The starting design is an antibody Fv, a heavy and a light variable domain, set against a DUF6888 domain-containing protein from Nostocales, possibly just one domain of it. The structures here are models, so read every effect on binding as a prediction, never a measurement.

Target: MEPTPEQKTVMYRICQQLTKMYTPIYLVTTDTRTGDLIIIAGEEIEASISPEGKVSYESTEAEF

Starting design: VH: QVQLVQSGAEVKKPGASVKVSCKASGYTFTKYDMHWVRQAPGQGLEWMGETIIIFDLITYNEKFKGKATMTRDTSTSTAYMELSSLRSEDTAVYYCTILPSPLTDDAYWGQGTLVTVSS VL: DIVMTQTPLSLSVTPGQPASISCRSSQSLKTPSREEELEWYLQKPGQSPKLLIYKVSNRASGVPDRFSGSGSGTGFTLKISRVEAEDVGVYYCFQSTHIQYTFGGGTKLEIK

Backbone model:
């Protein structure tokens, strides 16, 4: 499943920020059930990007 | 105790710019996104956009593209919204706010900043 | 953009009586991956807005149980089982399911 143009744009910007923060990116994949683009990075960052480009994320890390 | 404290009221002439600040405290600044909402006198609430603070990623309401610029400074835990080329219809109260998300079931609002644009 | 239409525009309620406010979205707020992101806010005179309900039906912290939300898809309702004087203000629905997040136009509640 190919990401939407909106997902590609948002993914690019998130990845740019993660590398500026020296945060390793471990996974970039599409969840074929939902169409969300998933990024797993750093210690506890999991971000999802909806097909229209909406970002949702979780972190259990309280501080950076 | 999450707090959002905004800069004070501003009076500007048409054509000027204004930069509203929103100082966050009581939480790790990168944890929550920052939204901006405006309310013209006697009018309803209007979503202007959001900054996803951790990623420095901004989504603007299309109505405000070219008018508003949203930035943030993680070293000072402060979000900013700048309005350019001010006109009288930009007179409003501007709020910064944290809205519900997977990371919070609550909302927190700044006290609002009145921006008045008059000759 | 999704238009959020609130009805009524205003209502005047005798204390102790119920009130009901409707919010209709121009598109469904259902998605494959996310719960409907529909919120209700109260703005009391001279104050910042305050969250009442998130995700359609969940009361925010400190919100009395006389407030309840319901709905799905395109139609949503806020109910107040017994209106009190402190409930005066303007009520807004808000959707953030779809990008270009939008508020409803507001419903003014007054006490008779």
């Amino acid at each position: 499943m190919e990401p939407t143009p909106e997902q590609k744009t948002v993914m690019y910007r998130i990845c740019q920020q993660l590398t500026k923060m020296y945060t390793p990116i471990y996974l970039v994949t599409t969840d074929t059930r939902t169409g969300d683009l998933i990024i797993i990075a750093g210690e506890e960052i999991e971000a999802s990007i909806s097909p229209e480009g909406k970002v949702s994320y979780e972190s259990t890390e309280a501080e950076f | 105790q999450v707090q959002l404290v905004q800069s004070g009221a501003e009076v500007k002439k048409p054509g000027a710019s204004v930069k509203v600040s929103c100082k966050a405290s009581g939480y790790t600044f990168t944890k929550y996104d920052m939204h901006w909402v405006r309310q013209a006198p006697g009018q309803g609430l209007e979503w202007m956009g959001e900054t996803i603070i951790i990623f420095d990623l901004i989504t603007y309401n299309e109505k405000f593209k070219g008018k508003a610029t949203m930035t943030r400074d993680t070293s000072t835990s402060t979000a900013y919204m700048e309005l350019s080329s001010l006109r009288s219809e930009d007179t409003a109260v501007y709020y910064c706010t944290i809205l519900p998300s997977p990371l919070t079931d609550d909302a927190y609002w700044g006290q609002g900043t009145l921006v008045t644009v008059s000759s | 953009d999704i238009v959020m239409t609130q009805t009524p525009l205003s209502l005047s309620v005798t204390p102790g009586q119920p009130a009901s406010i409707s919010c209709r979205s121009s598109q469904s707020l259902k998605t494959p991956s996310r719960e409907e992101e529909l919120e209700w806010y109260l703005q009391k005179p001279g104050q910042s807005p305050k969250l009442l309900i998130y995700k359609v039906s969940n009361r925010a912290s400190g919100v009395p149980d006389r407030f309840s939300g319901s709905g799905s898809g395109t139609g949503f309702t806020l109910k107040i089982s017994r209106v009190e004087a402190e409930d005066v203000g303007v009520y807004y629905c808000f959707q953030s399911t779809h990008i270009q997040y939008t508020f409803g136009g507001g419903t003014k509640l007054e006490i008779k």

Residues are numbered sequentially along each chain, not by an antibody scheme. The heavy chain gathers around target Y57, a strand residue that heavy K31 and D33 hydrogen-bond to and heavy I52, I54, F55 and L103 pack against. Heavy F55 also reaches target I14 and L18 on a helix. The light chain makes more polar contacts, with CDR-L1 at target D36 and CDR-L3 along target E52 to K54. Each round swaps residues in the parent, the best design so far.

Round 1. Can the light R34H variant out-bind the parent?

Prediction: No, it falls far short. In the parent, light R34 in CDR-L1 forms a salt bridge with target D36 and a hydrogen bond to target S48. The variant finds no reliable placement on the target. Histidine is shorter and mostly uncharged, so it probably cannot stand in for arginine here.

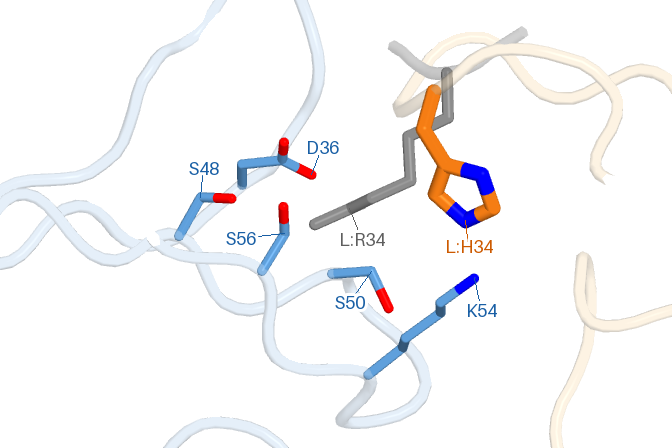
Light R34H, overlaid on the parent's pose near target D36 and S48, with the old side chain gray, the new one orange and target residues blue. Only one of the repeated predictions is pictured each time, with dashes for its possible hydrogen bonds; the text counts only contacts that most of the models share.

Round 2. If we make heavy K31L, I52L and F55Y together with light S96F, do we lose affinity?

Prediction: Yes, affinity falls sharply. In the parent, heavy K31 and light S96 hydrogen-bond through their backbones to target Y57 and K54, respectively, while heavy I52 and F55 pack around target Y57. The variant's pose is uncertain. A hydroxyl at heavy 55 might sit badly beside target I14 and L18, but we cannot single out a swap.

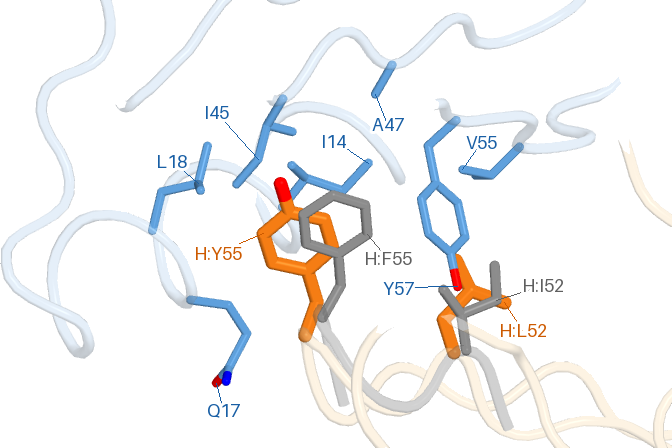
Heavy F55Y and I52L, overlaid on the parent's pose near target I14, L18, V55 and Y57.

Round 3. Are heavy L57Q and P102V, with light S33N and R34Y, tolerated without loss of affinity?

Prediction: No, much affinity is lost. The parent rests heavy L57 on target R13, grazes target S56 to E58 with heavy P102, and holds target D36 with light S33 and R34. No dependable pose emerges for the variant. Changing both partners of that aspartate is a plausible cause, though the heavy swaps may contribute.

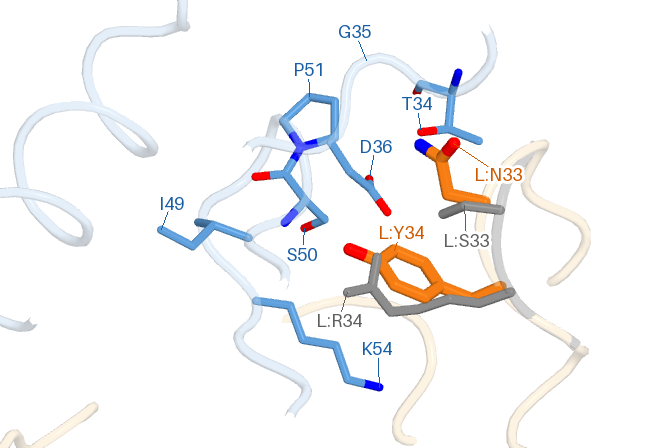
Light R34Y and S33N, overlaid on the parent's pose near target T34, D36 and K54.

Round 4. Could heavy L103M boost binding to the target?

Prediction: Yes, it likely does. Leucine at this CDR-H3 position packs against target Y57 and E58. Methionine keeps those contacts and adds target F64, which heavy T28 now touches too. Its longer, flexible side chain probably reaches an aromatic ring that branched leucine misses. This variant becomes the parent.

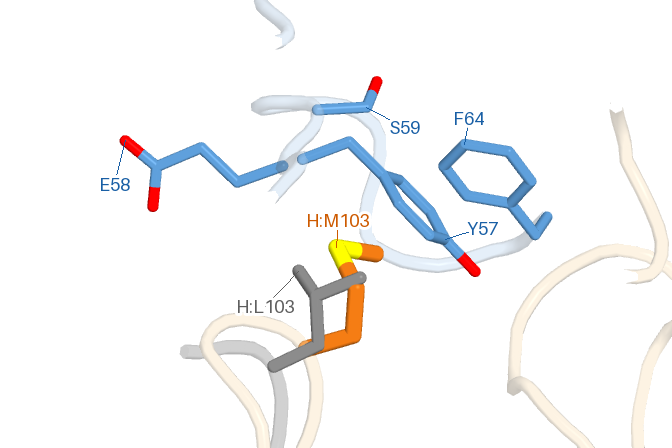
Heavy L103M beside target Y57, E58, S59 and F64.

Round 5. How does heavy M103L, combined with light R34G, I99T and Y101D, change affinity?

Prediction: It probably lowers it a great deal. Heavy 103, back to leucine, loses target F64, and glycine at light 34 gives up target D36 and S48. Light T99 keeps the backbone hydrogen bond to target E52, and light D101 replaces packing on target K54 with a salt bridge. Heavy F55 also loses target Y57. The losses appear to outweigh the new charge pair, although we cannot apportion them.

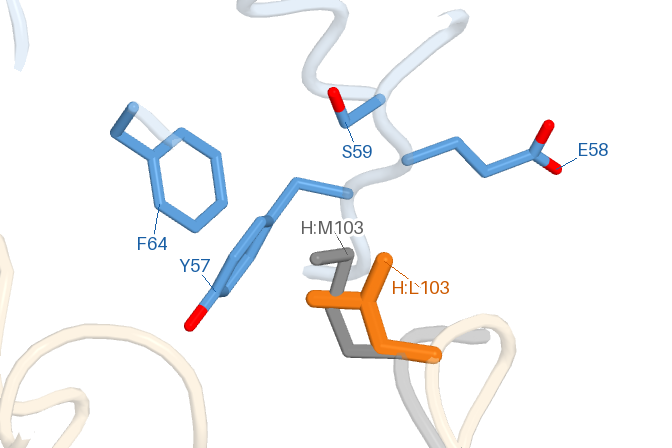
Heavy M103L beside target Y57, E58 and F64.

Round 6. Does light T97S improve binding, or is it a liability?

Prediction: It is a serious liability. Light T97 in CDR-L3 only brushes target E52 and K54, yet removing its methyl group leaves the binder without a convincing pose. The contacts do not explain this. Perhaps threonine's branching helps shape the loop.

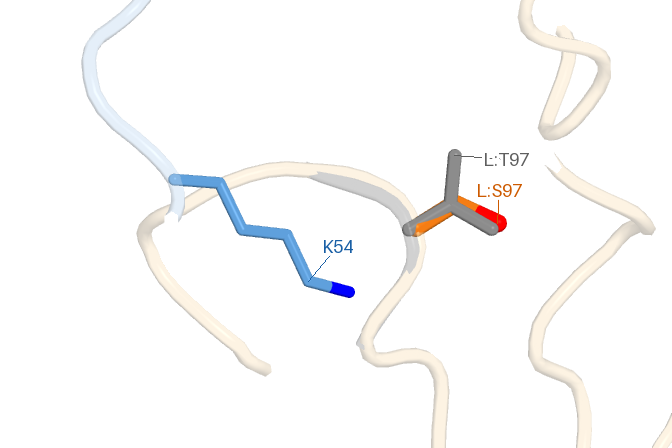
Light T97S, overlaid on the parent's pose near target K54.

Round 7. Can the heavy K31F variant bind more tightly than the parent?

Prediction: No, it binds far more weakly. Heavy K31 in CDR-H1 makes a backbone hydrogen bond to target Y57 and lies against target F64. Phenylalanine instead lands on target T9 and R13, while heavy D33 and M103 stop packing on target Y57. The bulky ring seems to favor a shifted pose at the expense of the original contacts.

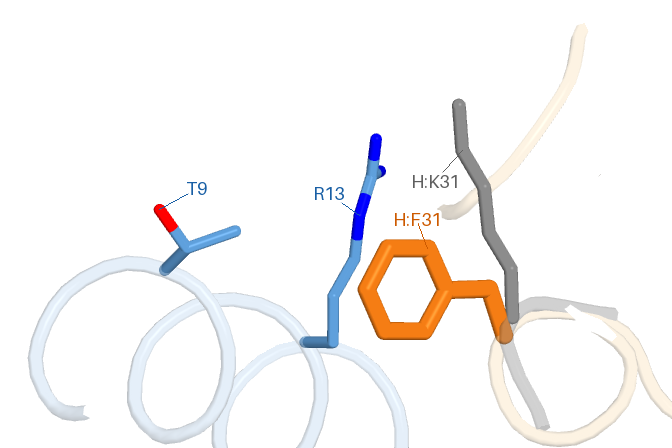
Heavy K31F near target T9 and R13, with the parent overlaid on the new pose.

Round 8. If we make heavy D33A, do we lose affinity?

Prediction: No, we gain it. The CDR-H1 aspartate hydrogen-bonds to target Y57 and packs against it. With alanine, a hydrogen bond to that tyrosine is made through the backbone, and heavy L57 gains target V55, although light R34 comes near the like charge of target K54. Burying a carboxylate costs it its water, so a small, neutral residue may suit this spot better. We carry the swap forward.

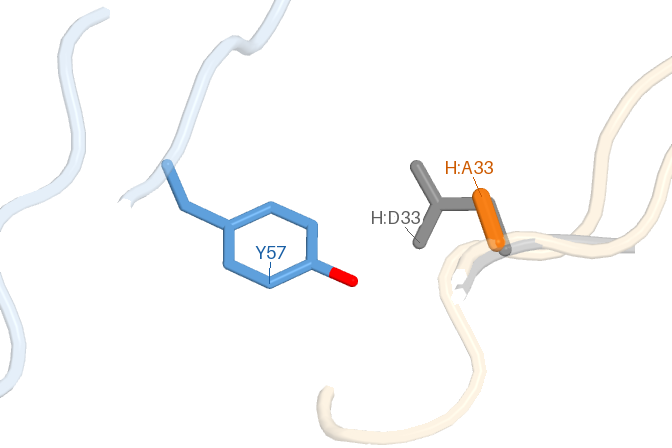
Heavy D33A beside target Y57.

Round 9. Is light R34K tolerated without loss of affinity?

Prediction: No, affinity is lost. Lysine keeps the positive charge but makes no lasting contact, so the bonds to target D36 and S48 disappear. Heavy T30 also loses target F64, and heavy M103 loses target S59. Charge alone seems insufficient: arginine's broad guanidinium group can hydrogen-bond to neighboring partners in a way that lysine's amine may not.

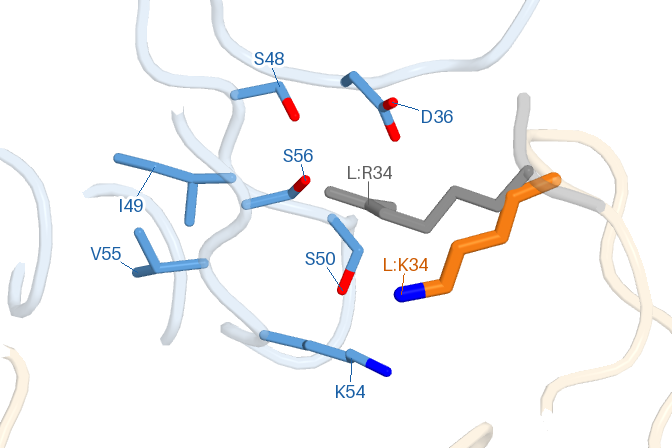
Light R34K near target D36, S48 and K54.

Round 10. Could light R34H strengthen binding in the present parent?

Prediction: No, it likely reduces binding greatly. Histidine escapes arginine's charge clash with target K54, but holds neither target D36 nor S48. Heavy A33 also loses its bond to target Y57, and light S33 its packing on target T34. The changes in both chains suggest that the arginine helps position the whole Fv.

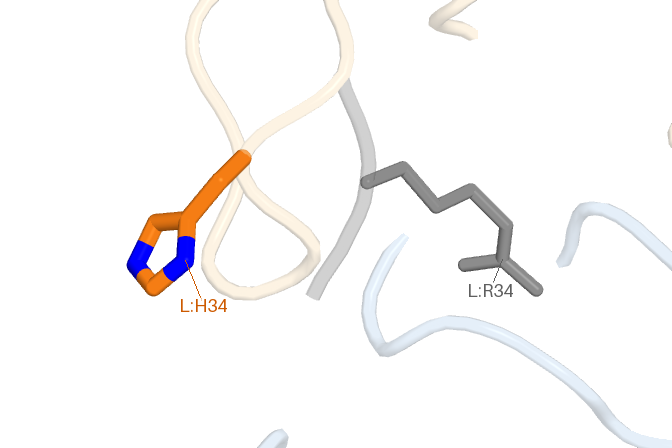
Light R34H, with the parent overlaid on the new pose and no target residue near enough to draw.

Round 11. How do heavy I53A, I54L and D56S, together with light Y101E, change affinity?

Prediction: They probably raise it. In CDR-H2, heavy 53 makes no steady contact before or after. Heavy L54 keeps target Y57 and F64 but lets go of target M21, and heavy S56 packs against target Q17, which aspartate only skimmed. Light E101 trades tyrosine's packing on target K54 for a salt bridge.

Elsewhere, heavy F55 adds target I45 and V55, while light R34 gains a hydrogen bond to the backbone of target S48 and sheds its charge clash. Better hydrophobic packing and an acid beside the lysine could both help, but no swap is isolated, and round 5 made a similar salt bridge in a losing variant. All four swaps enter the parent.

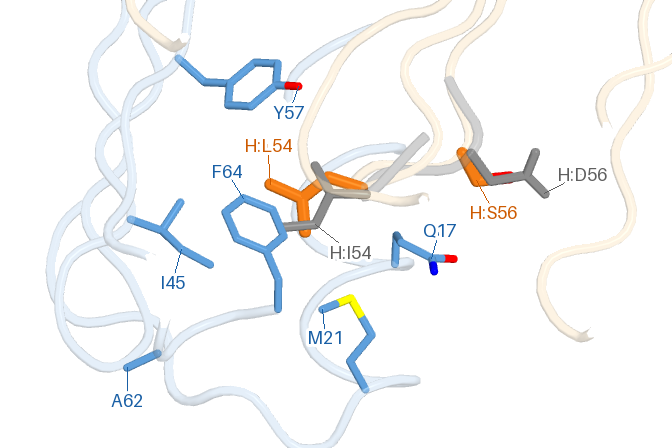
Heavy I54L and D56S near target Q17, M21, Y57 and F64.

Round 12. Does heavy L57I help binding, or hurt it?

Prediction: Neither; it is about neutral. Heavy L57 packs against target R13, I14 and V55. Isoleucine keeps the helix contacts and drops target V55, suggesting that either aliphatic shape serves here. The parent keeps its leucine.

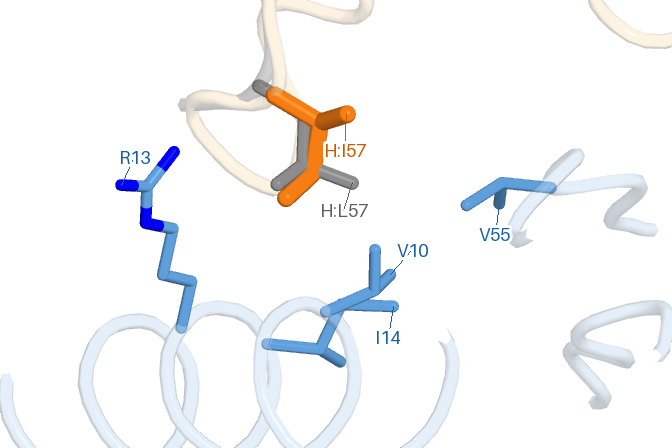
Heavy L57I near target R13, I14 and V55.

Round 13. Can a variant with heavy T30M, F55H and S56D plus light S33I out-bind the parent?

Prediction: No, it falls far behind. In the parent, heavy T30 touches target F64, heavy S56 touches target Q17, and light S33 hydrogen-bonds to target D36. Heavy F55 nestles among target I14, L18, I45, A47, V55 and Y57. The variant has no trustworthy pose. A polar histidine in that greasy pocket is one suspect and the missing hydroxyl at light 33 another, but this round cannot separate the swaps.

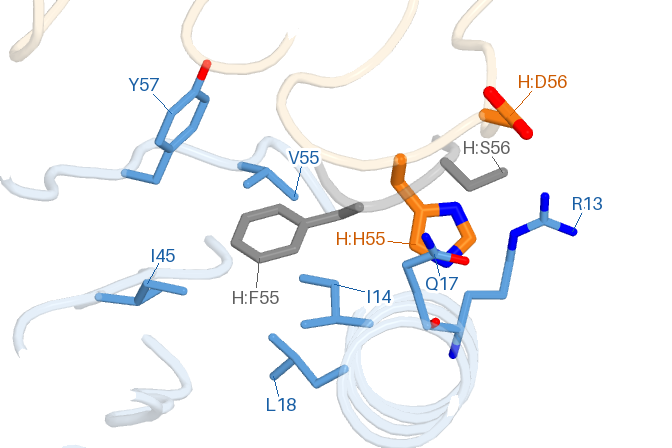
Heavy F55H and S56D, overlaid on the parent's pose near target I14, Q17, L18 and Y57.

Round 14. If we make heavy L54A and L57G with light S96R and E101Q, does affinity suffer?

Prediction: Yes, it drops steeply. The parent's heavy L54 and L57 cover target Y57, F64 and part of the helix, while light S96 and E101 both engage target K54. The variant's placement is too uncertain to read contacts from. The swaps strip away hydrophobic bulk, remove an acid and add a positive charge near the lysine, any of which could matter.

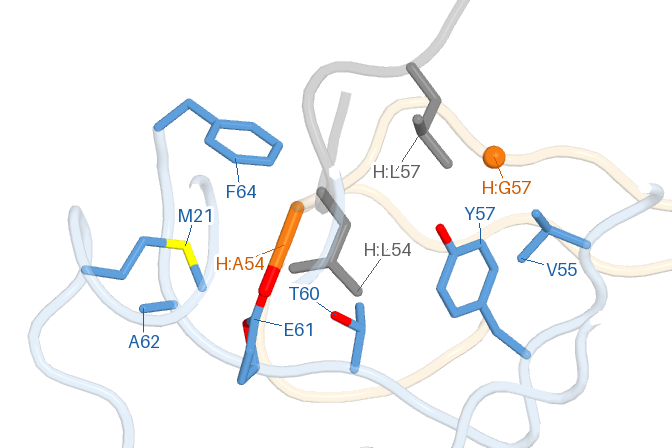
Heavy L54A and L57G near target V55, Y57 and F64.

Round 15. Is light S33M tolerated with affinity intact?

Prediction: No, affinity declines. Serine packs against target T34 and hydrogen-bonds to target D36. Methionine packs against target R33 and T34 but cannot make that bond. Heavy S56 gains a hydrogen bond to target Q17 in place of packing, yet heavy M103 loses target Y57 and light R34 loses the backbone of target S48. A small hydroxyl side chain appears more useful here than extra bulk.

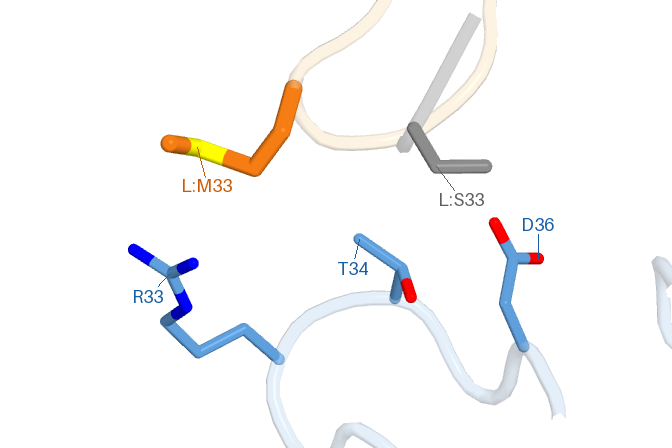
Light S33M beside target R33, T34 and D36.

The best design is the one from round 11, predicted to bind far better than the start. It carries heavy D33A, I53A, I54L, D56S and L103M, and light Y101E.

Final design: VH: QVQLVQSGAEVKKPGASVKVSCKASGYTFTKYAMHWVRQAPGQGLEWMGETIALFSLITYNEKFKGKATMTRDTSTSTAYMELSSLRSEDTAVYYCTILPSPMTDDAYWGQGTLVTVSS VL: DIVMTQTPLSLSVTPGQPASISCRSSQSLKTPSREEELEWYLQKPGQSPKLLIYKVSNRASGVPDRFSGSGSGTGFTLKISRVEAEDVGVYYCFQSTHIQETFGGGTKLEIK

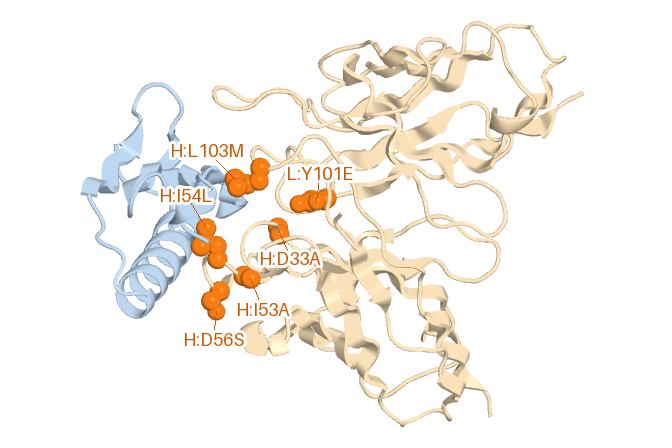
The whole final complex, with the target pale blue, the binder pale orange and side chains that differ from the start as orange spheres.

So what does this target want? On the heavy side, the predictions favor hydrophobic packing around target Y57 and F64, with flexible methionine at heavy 103, small neutral alanine at heavy 33, and aliphatic residues at heavy 52 and 54. Phenylalanine at heavy 55 fills the pocket between the target's helix and strands, though it is never swapped alone. Heavy 57 takes leucine or isoleucine. Heavy 31 is better left as lysine, which in the final model pairs with target E61, than changed to phenylalanine.

On the light side, the predictions favor precise polar contacts: arginine at light 34 for target D36 and S48, serine at light 33 for target D36, and CDR-L3 backbone bonds to target E52 and K54. Glutamate at light 101 complements target K54, although its own contribution is unproven. The models argue against replacing light R34, even with lysine, against methionine at light 33, and against trimming light T97 to serine, however little it touches the target.